Recognition of an FKBP-type isomerase by a nanobody

A lone lysine stands out in this site, a long, positively charged side chain on a strand beside a largely nonpolar helical face. The target is an FKBP-type peptidyl-prolyl cis-trans isomerase from Chitinophagaceae, possibly a single domain of it, and the binder is a 122-residue nanobody. All structures and binding outcomes here are computed predictions, with no affinity measurement behind them.

Target sequence: MKKTLFVLLAGALVLSSCLKNNSTPACTDQKPEVEEASMLTFALTQGMTPTKDTLGILFQILQPGTTPLVSNTLDTVNIKYEGKLMSGSSFDKSDSTAAILVGQFVYGFQASLAKIGQGGRVKVVIPSYIAYGCQGSGPIPANSPVYFDITILKLGKKR

Starting nanobody: DVQLVESGGGSVQAGGSLRLSCAASGRISSDYIMAWFRQAPGKEREFVVAIHVRYGTTSYADSVKGRFTISVDNAKDTVYLQMNSLKPEDTAVYYCAAFDLSRNPPGEFGYWGLGTQVTVSS

Predicted structure:
């Protein structure tokens, strides 16, 4: 909790469930294939040789870490990360976080964490529909894919 | 399937120019991203430039901006890299890559050439 703004925490913090869907959404999420060209181009500029998963996340595991992997929303992680827009603008960064419940992250971030274990590192480009969606969040505009470079410093498995 | 063959590499003195070509054996008129990467001895492969062929939009590595220009000749299914003001640091094997955006299955994707050597001497 030192000097780092957790955009992930702010976006996921508690009241993120204020996605009011007691009614129709104010906007409609983009299909991930619409975003893939910009996502792939950005991944390439970051030196990635990406793999695509079934959610449309482009990823590259730099270090797999140790088993067990992240597997439960009640697992906790202390992470190092940096987040960027497809423009290259960094919107959030931390060298070390406190322990965070995996379930507090946006879904695309949870899926990214599940690719690695403690000591693991992964680079991802996450399509907007499983990140911050058509509404965006703070510095992240509507319909924006996001890049993350994530290292799990510590993994706390659910008992 | 697309096969990529790079050519135009060679030796040049610093400050010189070279033009690389990447000929595709299949049509690249579908929705592709074409890219150049390079790898110097003992170093990791690094990004040089990409172009989204349908729209002509480009992204360059900072180290080559203003010196390198990518272009596409759709009639010949060929991508070019014009390299000007070459420096010894540009010495590497240059690889062409193609990424088909019209086919998006999960897994590894992209076609890669075998590379062409560029050597820039002081």

Numbering runs sequentially along each chain and follows no antibody scheme. The target's lysine is Lys52, on the strand from Thr51 to Asp53, with Leu58 nearby. A loop containing Gly47, Thr49 and Pro50 links that strand to a helix displaying Glu36, Ala37, Leu40, Thr41, Leu44 and Thr45. The starting nanobody meets the helix mainly with Ile33, Phe37, Phe47, Phe99 and Leu101, while its CDR3 loop runs alongside the strand. Every substitution is in the binder, and each design is compared with the reference, the best design up to that point.

Design 1. The CDR2 substitution p.Ser59Thr is predicted to strengthen binding. Serine only grazes the target's Thr41 and Thr45, whereas threonine packs against Thr41. Its extra methyl group plausibly fills a little space beside the helix while preserving the hydroxyl. Although binder Leu101 loses its packing against target Glu36, this design becomes the reference.

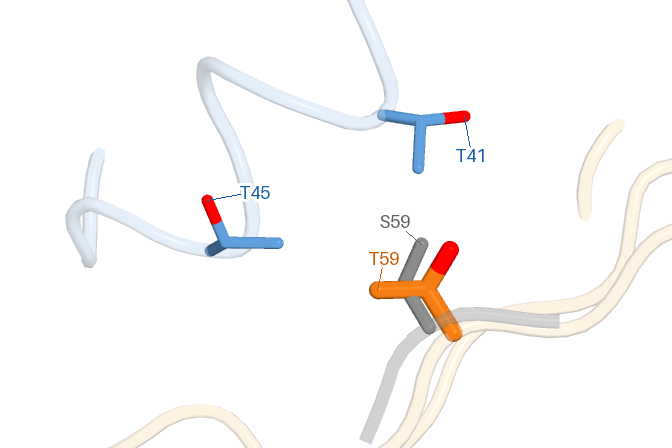
Position 59 in p.Ser59Thr beside target Thr41 and Thr45, with the old side chain gray, the new one orange and target residues blue. Only one of the repeated predictions is pictured each time, with dashes for its possible hydrogen bonds; a bond that most other predictions lack is treated as absent in the text.

Design 2. In CDR3, p.Glu108Pro is predicted to weaken binding greatly. Glutamate scarcely reaches the target's Thr51, and proline only brushes Pro50 and Thr51, so direct contacts do not explain the loss. Proline removes a charge and a backbone NH and restricts the loop, any of which could matter. The reference stands.

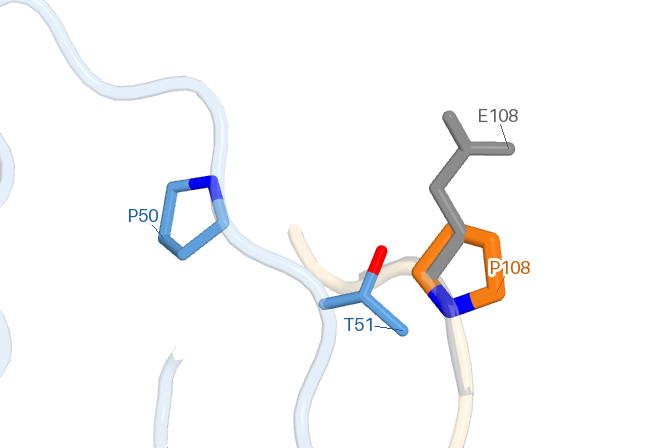
The substitution p.Glu108Pro near target Pro50 and Thr51.

Design 3. With p.Phe109Leu, also in CDR3, predicted binding is essentially unchanged. The aromatic ring lies against the target's Leu40, Pro50, Lys52 and Leu58. Leucine gives up Leu40 and Leu58 but keeps the other packing, and its backbone forms a hydrogen bond with that of Pro50. The new bond may offset the lost nonpolar surface. Design 1 remains the reference.

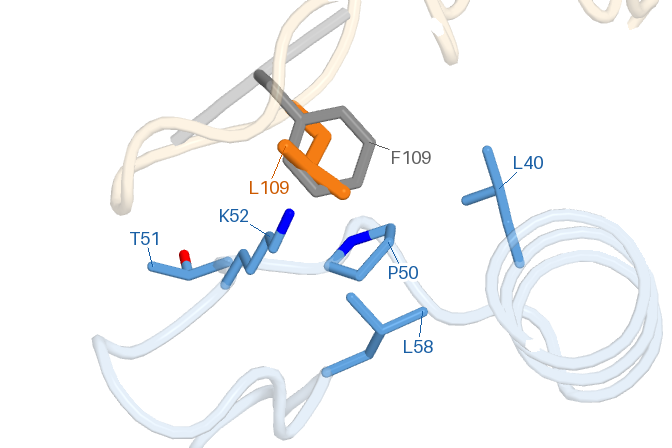
The substitution p.Phe109Leu with target Leu40, Pro50, Thr51, Lys52 and Leu58.

Design 4. Together, p.Phe99Leu and p.Phe109Trp are predicted to weaken binding severely. In the reference, CDR3 residue Phe99 covers the target's Leu40 and Leu44, and Phe109 also rests on Leu40. The variant cannot be placed on the target with confidence, so its contacts are unknown. Shrinking one side chain and enlarging the other may disturb a shared hydrophobic patch, but their effects cannot be separated here. Neither is kept.

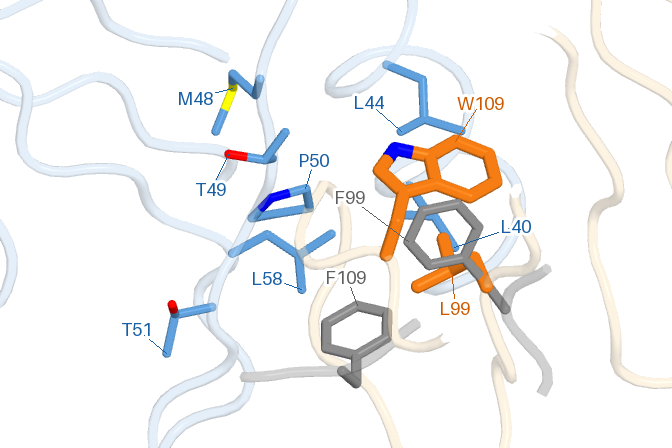
The substitutions p.Phe99Leu and p.Phe109Trp, laid onto the earlier design's pose, near target Leu40, Leu44, Pro50 and Leu58.

Design 5. The CDR3 pair p.Asn104Ser and p.Phe109Leu is predicted to strengthen binding. Like asparagine, Ser104 hydrogen-bonds to the target's Glu36 and, through its backbone, to Lys52. Leu109 again trades packing on Leu40 and Leu58 for a backbone bond with Pro50. Binder Phe37 gains contact with target Gly47, while binder Ile33 leaves target Ala37. Since leucine alone makes little difference in design 3, the gain presumably involves the compact serine, either by itself or in concert with leucine. Both substitutions enter the new reference.

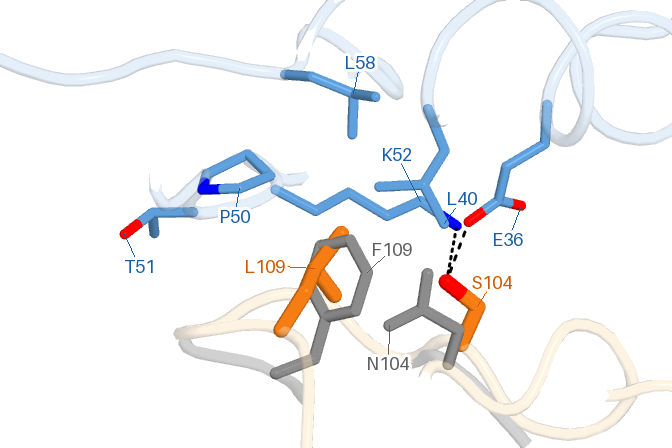
The substitutions p.Asn104Ser and p.Phe109Leu with target Glu36, Leu40, Pro50, Lys52 and Leu58.

Design 6. Combining p.Glu108Pro with p.Leu109Asn is predicted to weaken binding sharply. No reliable pose emerges, so the fate of Leu109's contacts with the target's Pro50 and Lys52 is uncertain. A polar amide may suit that packing poorly, but the proline is already very damaging alone, and no separate cost can be assigned to asparagine. The reference is unchanged.

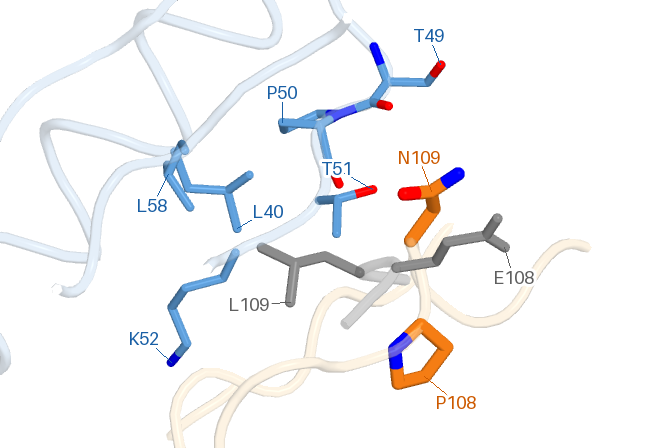
The substitutions p.Glu108Pro and p.Leu109Asn near target Leu40, Pro50, Thr51 and Lys52.

Design 7. The substitution p.Ser104Tyr is predicted to weaken binding. Tyrosine keeps the backbone bond to the target's Lys52 and adds packing there, but it hydrogen-bonds to the backbone of Pro50 in place of Glu36. Binder Leu109 loses its own bond to Pro50, and binder Phe37 leaves target Gly47. The large ring seems to compete with its neighbors, a cost that renewed helix contacts by binder Ile33 and Thr59 do not repay. Serine stays.

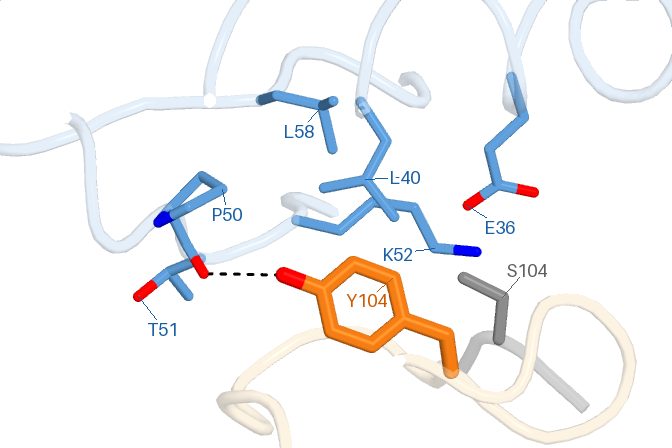
The substitution p.Ser104Tyr with target Glu36, Pro50 and Lys52 among the residues drawn.

Design 8. On its own, p.Phe99Leu is predicted to weaken binding substantially. Leucine still packs against the target's Leu40 and Leu44, but binder Leu109 no longer packs against Pro50. A broad, flat ring probably covers the target's leucines more fully and may support the rest of CDR3. This substitution could by itself account for much of the loss in design 4. Phe99 is retained.

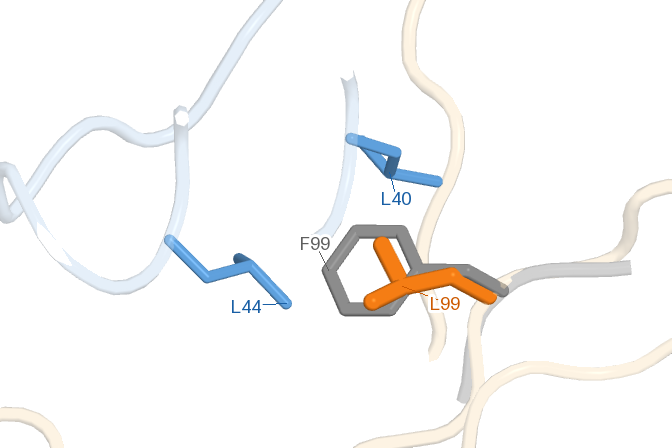
The substitution p.Phe99Leu facing target Leu40 and Leu44.

Design 9. For p.Glu108Met, the prediction is much weaker binding. Glutamate lies at the margin of the target's Pro50 and Thr51, whereas methionine packs against Leu40 and Lys52. Binder Phe37 also loses contact with target Gly47. The added packing evidently fails to replace whatever glutamate provides, perhaps a favorable charge or loop shape. Design 5 remains the reference.

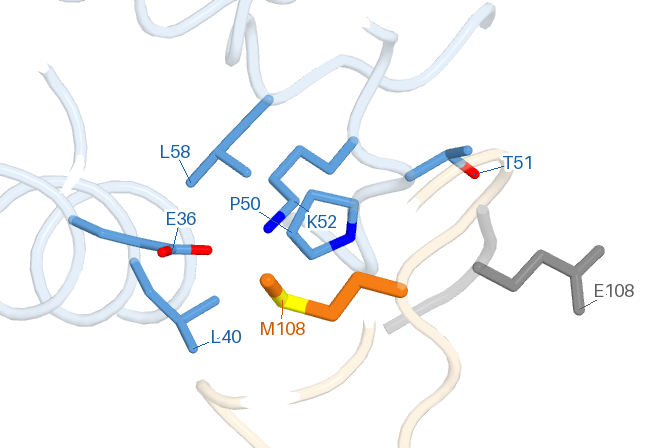
The substitution p.Glu108Met with target Leu40, Pro50, Thr51 and Lys52.

Design 10. The adjacent CDR3 substitutions p.Pro106Thr and p.Gly107Glu are predicted to weaken binding markedly. In the reference, Pro106 rests on the target's Asp53 and Thr54, and Gly107 pairs backbone to backbone with Lys52. Their replacements merely skim Thr51 and Lys52. Binder Ser104 loses its hydrogen bonds and binder Phe37 leaves target Gly47, while binder Leu101 picks up Glu36 and Lys52. The loop appears to shift, though neither substitution can be singled out. Both are discarded.

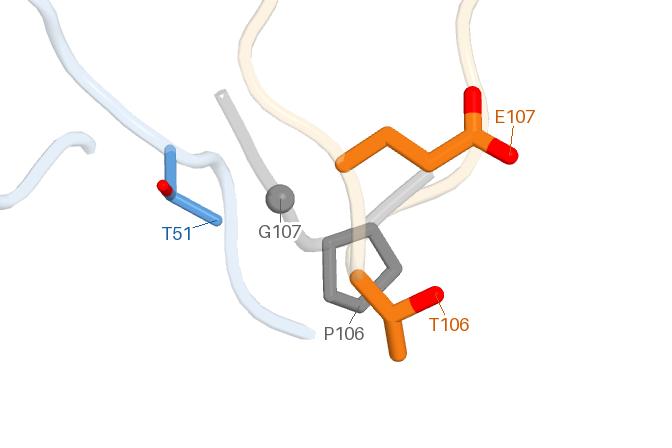
The substitutions p.Pro106Thr and p.Gly107Glu near target Thr51, with the old binder laid onto the new pose.

Design 11. The substitution p.Glu108Asp is predicted to weaken binding greatly. Aspartate, like glutamate, hardly meets the target's Pro50 and Thr51. Binder Ser104 loses its backbone bond to Lys52 and binder Phe37 leaves target Gly47, although binder Ile33 and Thr59 gain helix contacts. Charge is conserved, so it cannot be the whole explanation at position 108. Glutamate's length or backbone preferences may help shape the loop, and it is kept.

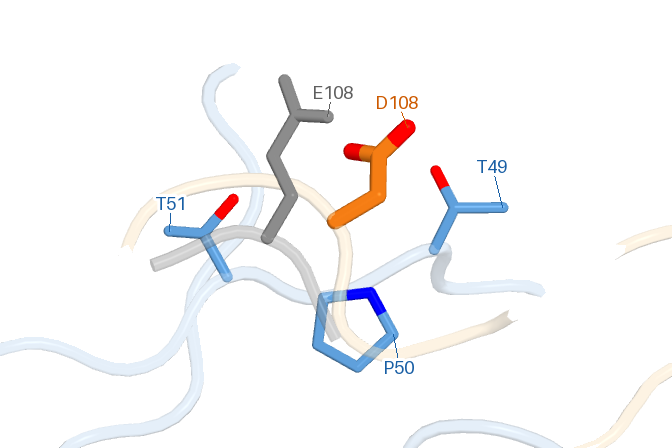
The substitution p.Glu108Asp near target Thr49, Pro50 and Thr51.

Design 12. Much weaker binding is predicted for p.Gly107Asn. Asparagine makes only glancing contact with the target's Thr51 and Lys52, and glycine's backbone bond to Lys52 disappears. The hydrogen bonds of binder Ser104 go too, as does binder Phe37's contact with target Gly47. Extra helix packing by binder Ile33, Thr59 and Leu101 does not compensate. Lacking a side chain, glycine may permit a turn that other residues distort. The reference holds.

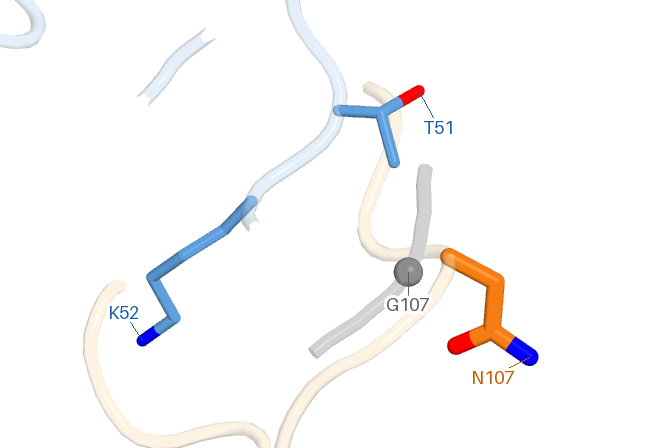
The substitution p.Gly107Asn beside target Thr51 and Lys52.

Design 13. Pairing p.Ala35Pro in CDR1 with p.Gly107Gln is predicted to weaken binding. Proline packs against the target's Leu44, which alanine only approaches, and Gln107 preserves the backbone bond to Lys52. Binder Ile33, Thr59 and Phe99 also gain contacts. However, binder Ser104 loses its hydrogen bonds and Pro106 leaves target Asp53. The loss is milder than in design 12, but the difference could come from either substitution. Neither is carried forward.

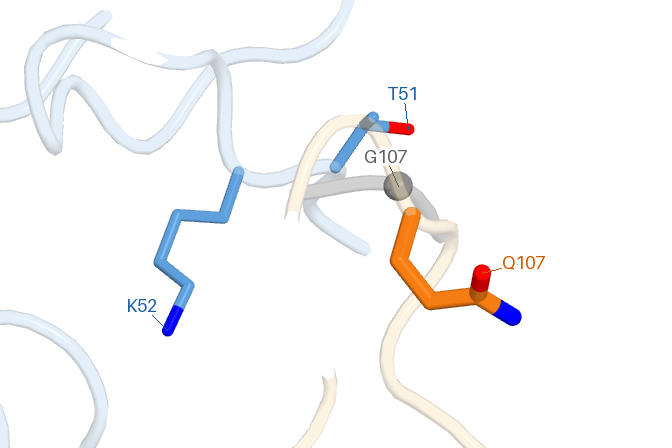
The substitution p.Gly107Gln beside target Thr51 and Lys52.

Design 14. In CDR2, p.His52Tyr is predicted to strengthen binding. The binder's histidine just reaches the target's Ala37, whereas tyrosine packs against it. Alanine's small side chain leaves room on the helix surface, and the longer aromatic residue plausibly covers it better. This design becomes the reference.

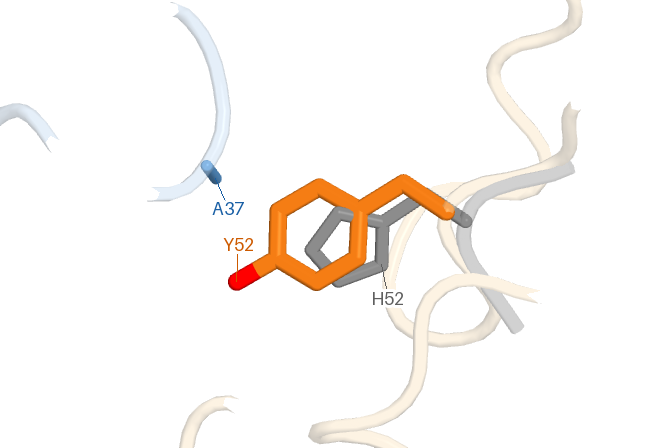
The binder substitution p.His52Tyr facing target Ala37.

Design 15. The reversion p.Leu109Phe is predicted to weaken binding. The ring again packs against the target's Leu40, Lys52 and Leu58, but the packing and backbone bond with Pro50 are lost. The opposite exchange is neutral in design 3, so the preference for leucine appears to depend on context, which now includes binder Ser104 and Tyr52. Leucine stays.

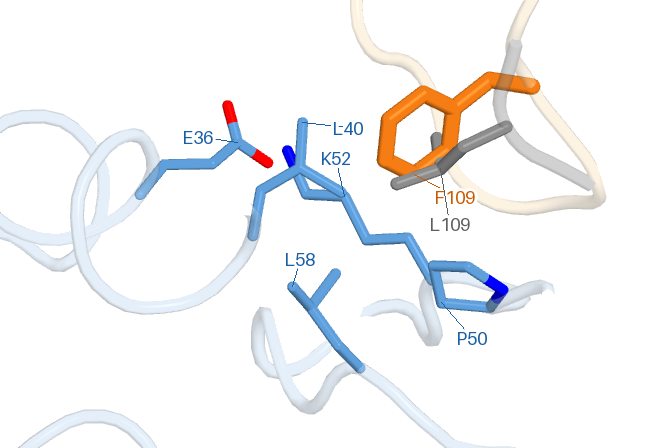
The substitution p.Leu109Phe with target Glu36, Leu40, Pro50, Lys52 and Leu58.

Design 16. The substitution p.Gly107Ser is predicted to weaken binding substantially. The backbone bond to the target's Lys52 survives, yet binder Ser104 loses its hydrogen bonds and Pro106 leaves target Asp53. Binder Arg103 gains a backbone bond to Lys52, and binder Thr59 and Leu101 add helix packing. Every variant that replaces Gly107 costs Ser104 its bonds, which suggests that glycine sets the geometry of the surrounding turn. The reference is unchanged.

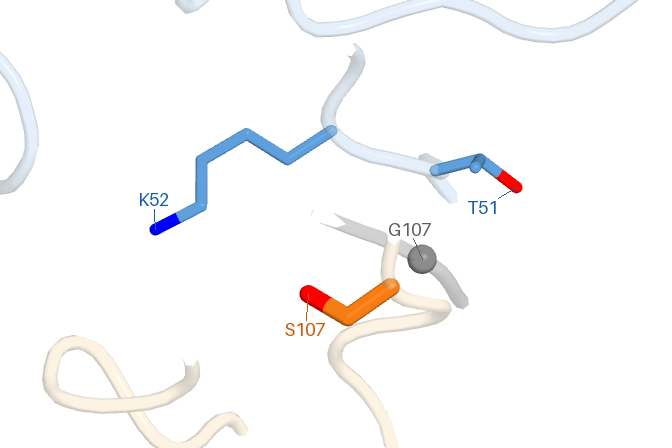
The substitution p.Gly107Ser beside target Thr51 and Lys52.

Design 14 is the best overall, carrying p.His52Tyr, p.Ser59Thr, p.Asn104Ser and p.Phe109Leu. It is predicted to bind far more strongly than the starting nanobody, and its interface is modelled with confidence.

Final nanobody: DVQLVESGGGSVQAGGSLRLSCAASGRISSDYIMAWFRQAPGKEREFVVAIYVRYGTTTYADSVKGRFTISVDNAKDTVYLQMNSLKPEDTAVYYCAAFDLSRSPPGELGYWGLGTQVTVSS

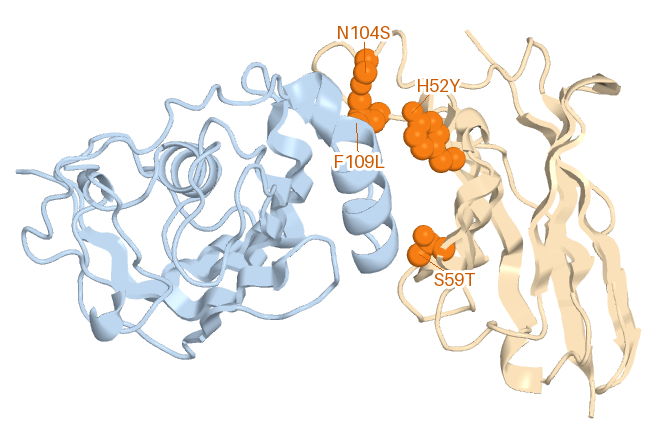
The final complex, with the target pale blue, the binder pale orange and side chains that differ from the start as orange spheres.

Along the target's helix, the predictions favor broad nonpolar coverage. Binder Phe99 lies over Leu40 and Leu44, and binder Tyr52 over target Ala37, supported by the binder's Ile33, Phe37, Phe47 and Leu101. Threonine is preferred to serine at binder position 59, although its packing against Thr41 comes and goes and is absent from the final model.

Along the target's loop and strand, the predictions favor a closely fitted CDR3. This calls for a small hydrogen-bonding residue at 104 to meet Glu36 and Lys52, Pro106 against Asp53 and Thr54, and Gly107 paired with the Lys52 backbone. In the final context, leucine at 109 suits Pro50 and Lys52, while binder Trp112 rests on Thr49. Glu108 is worth keeping despite its minimal contact, for reasons the models leave unclear. The binder changes to avoid are a smaller side chain at 99, a bulky ring at 104, and replacement of Gly107 or Glu108, even by their closest chemical relatives.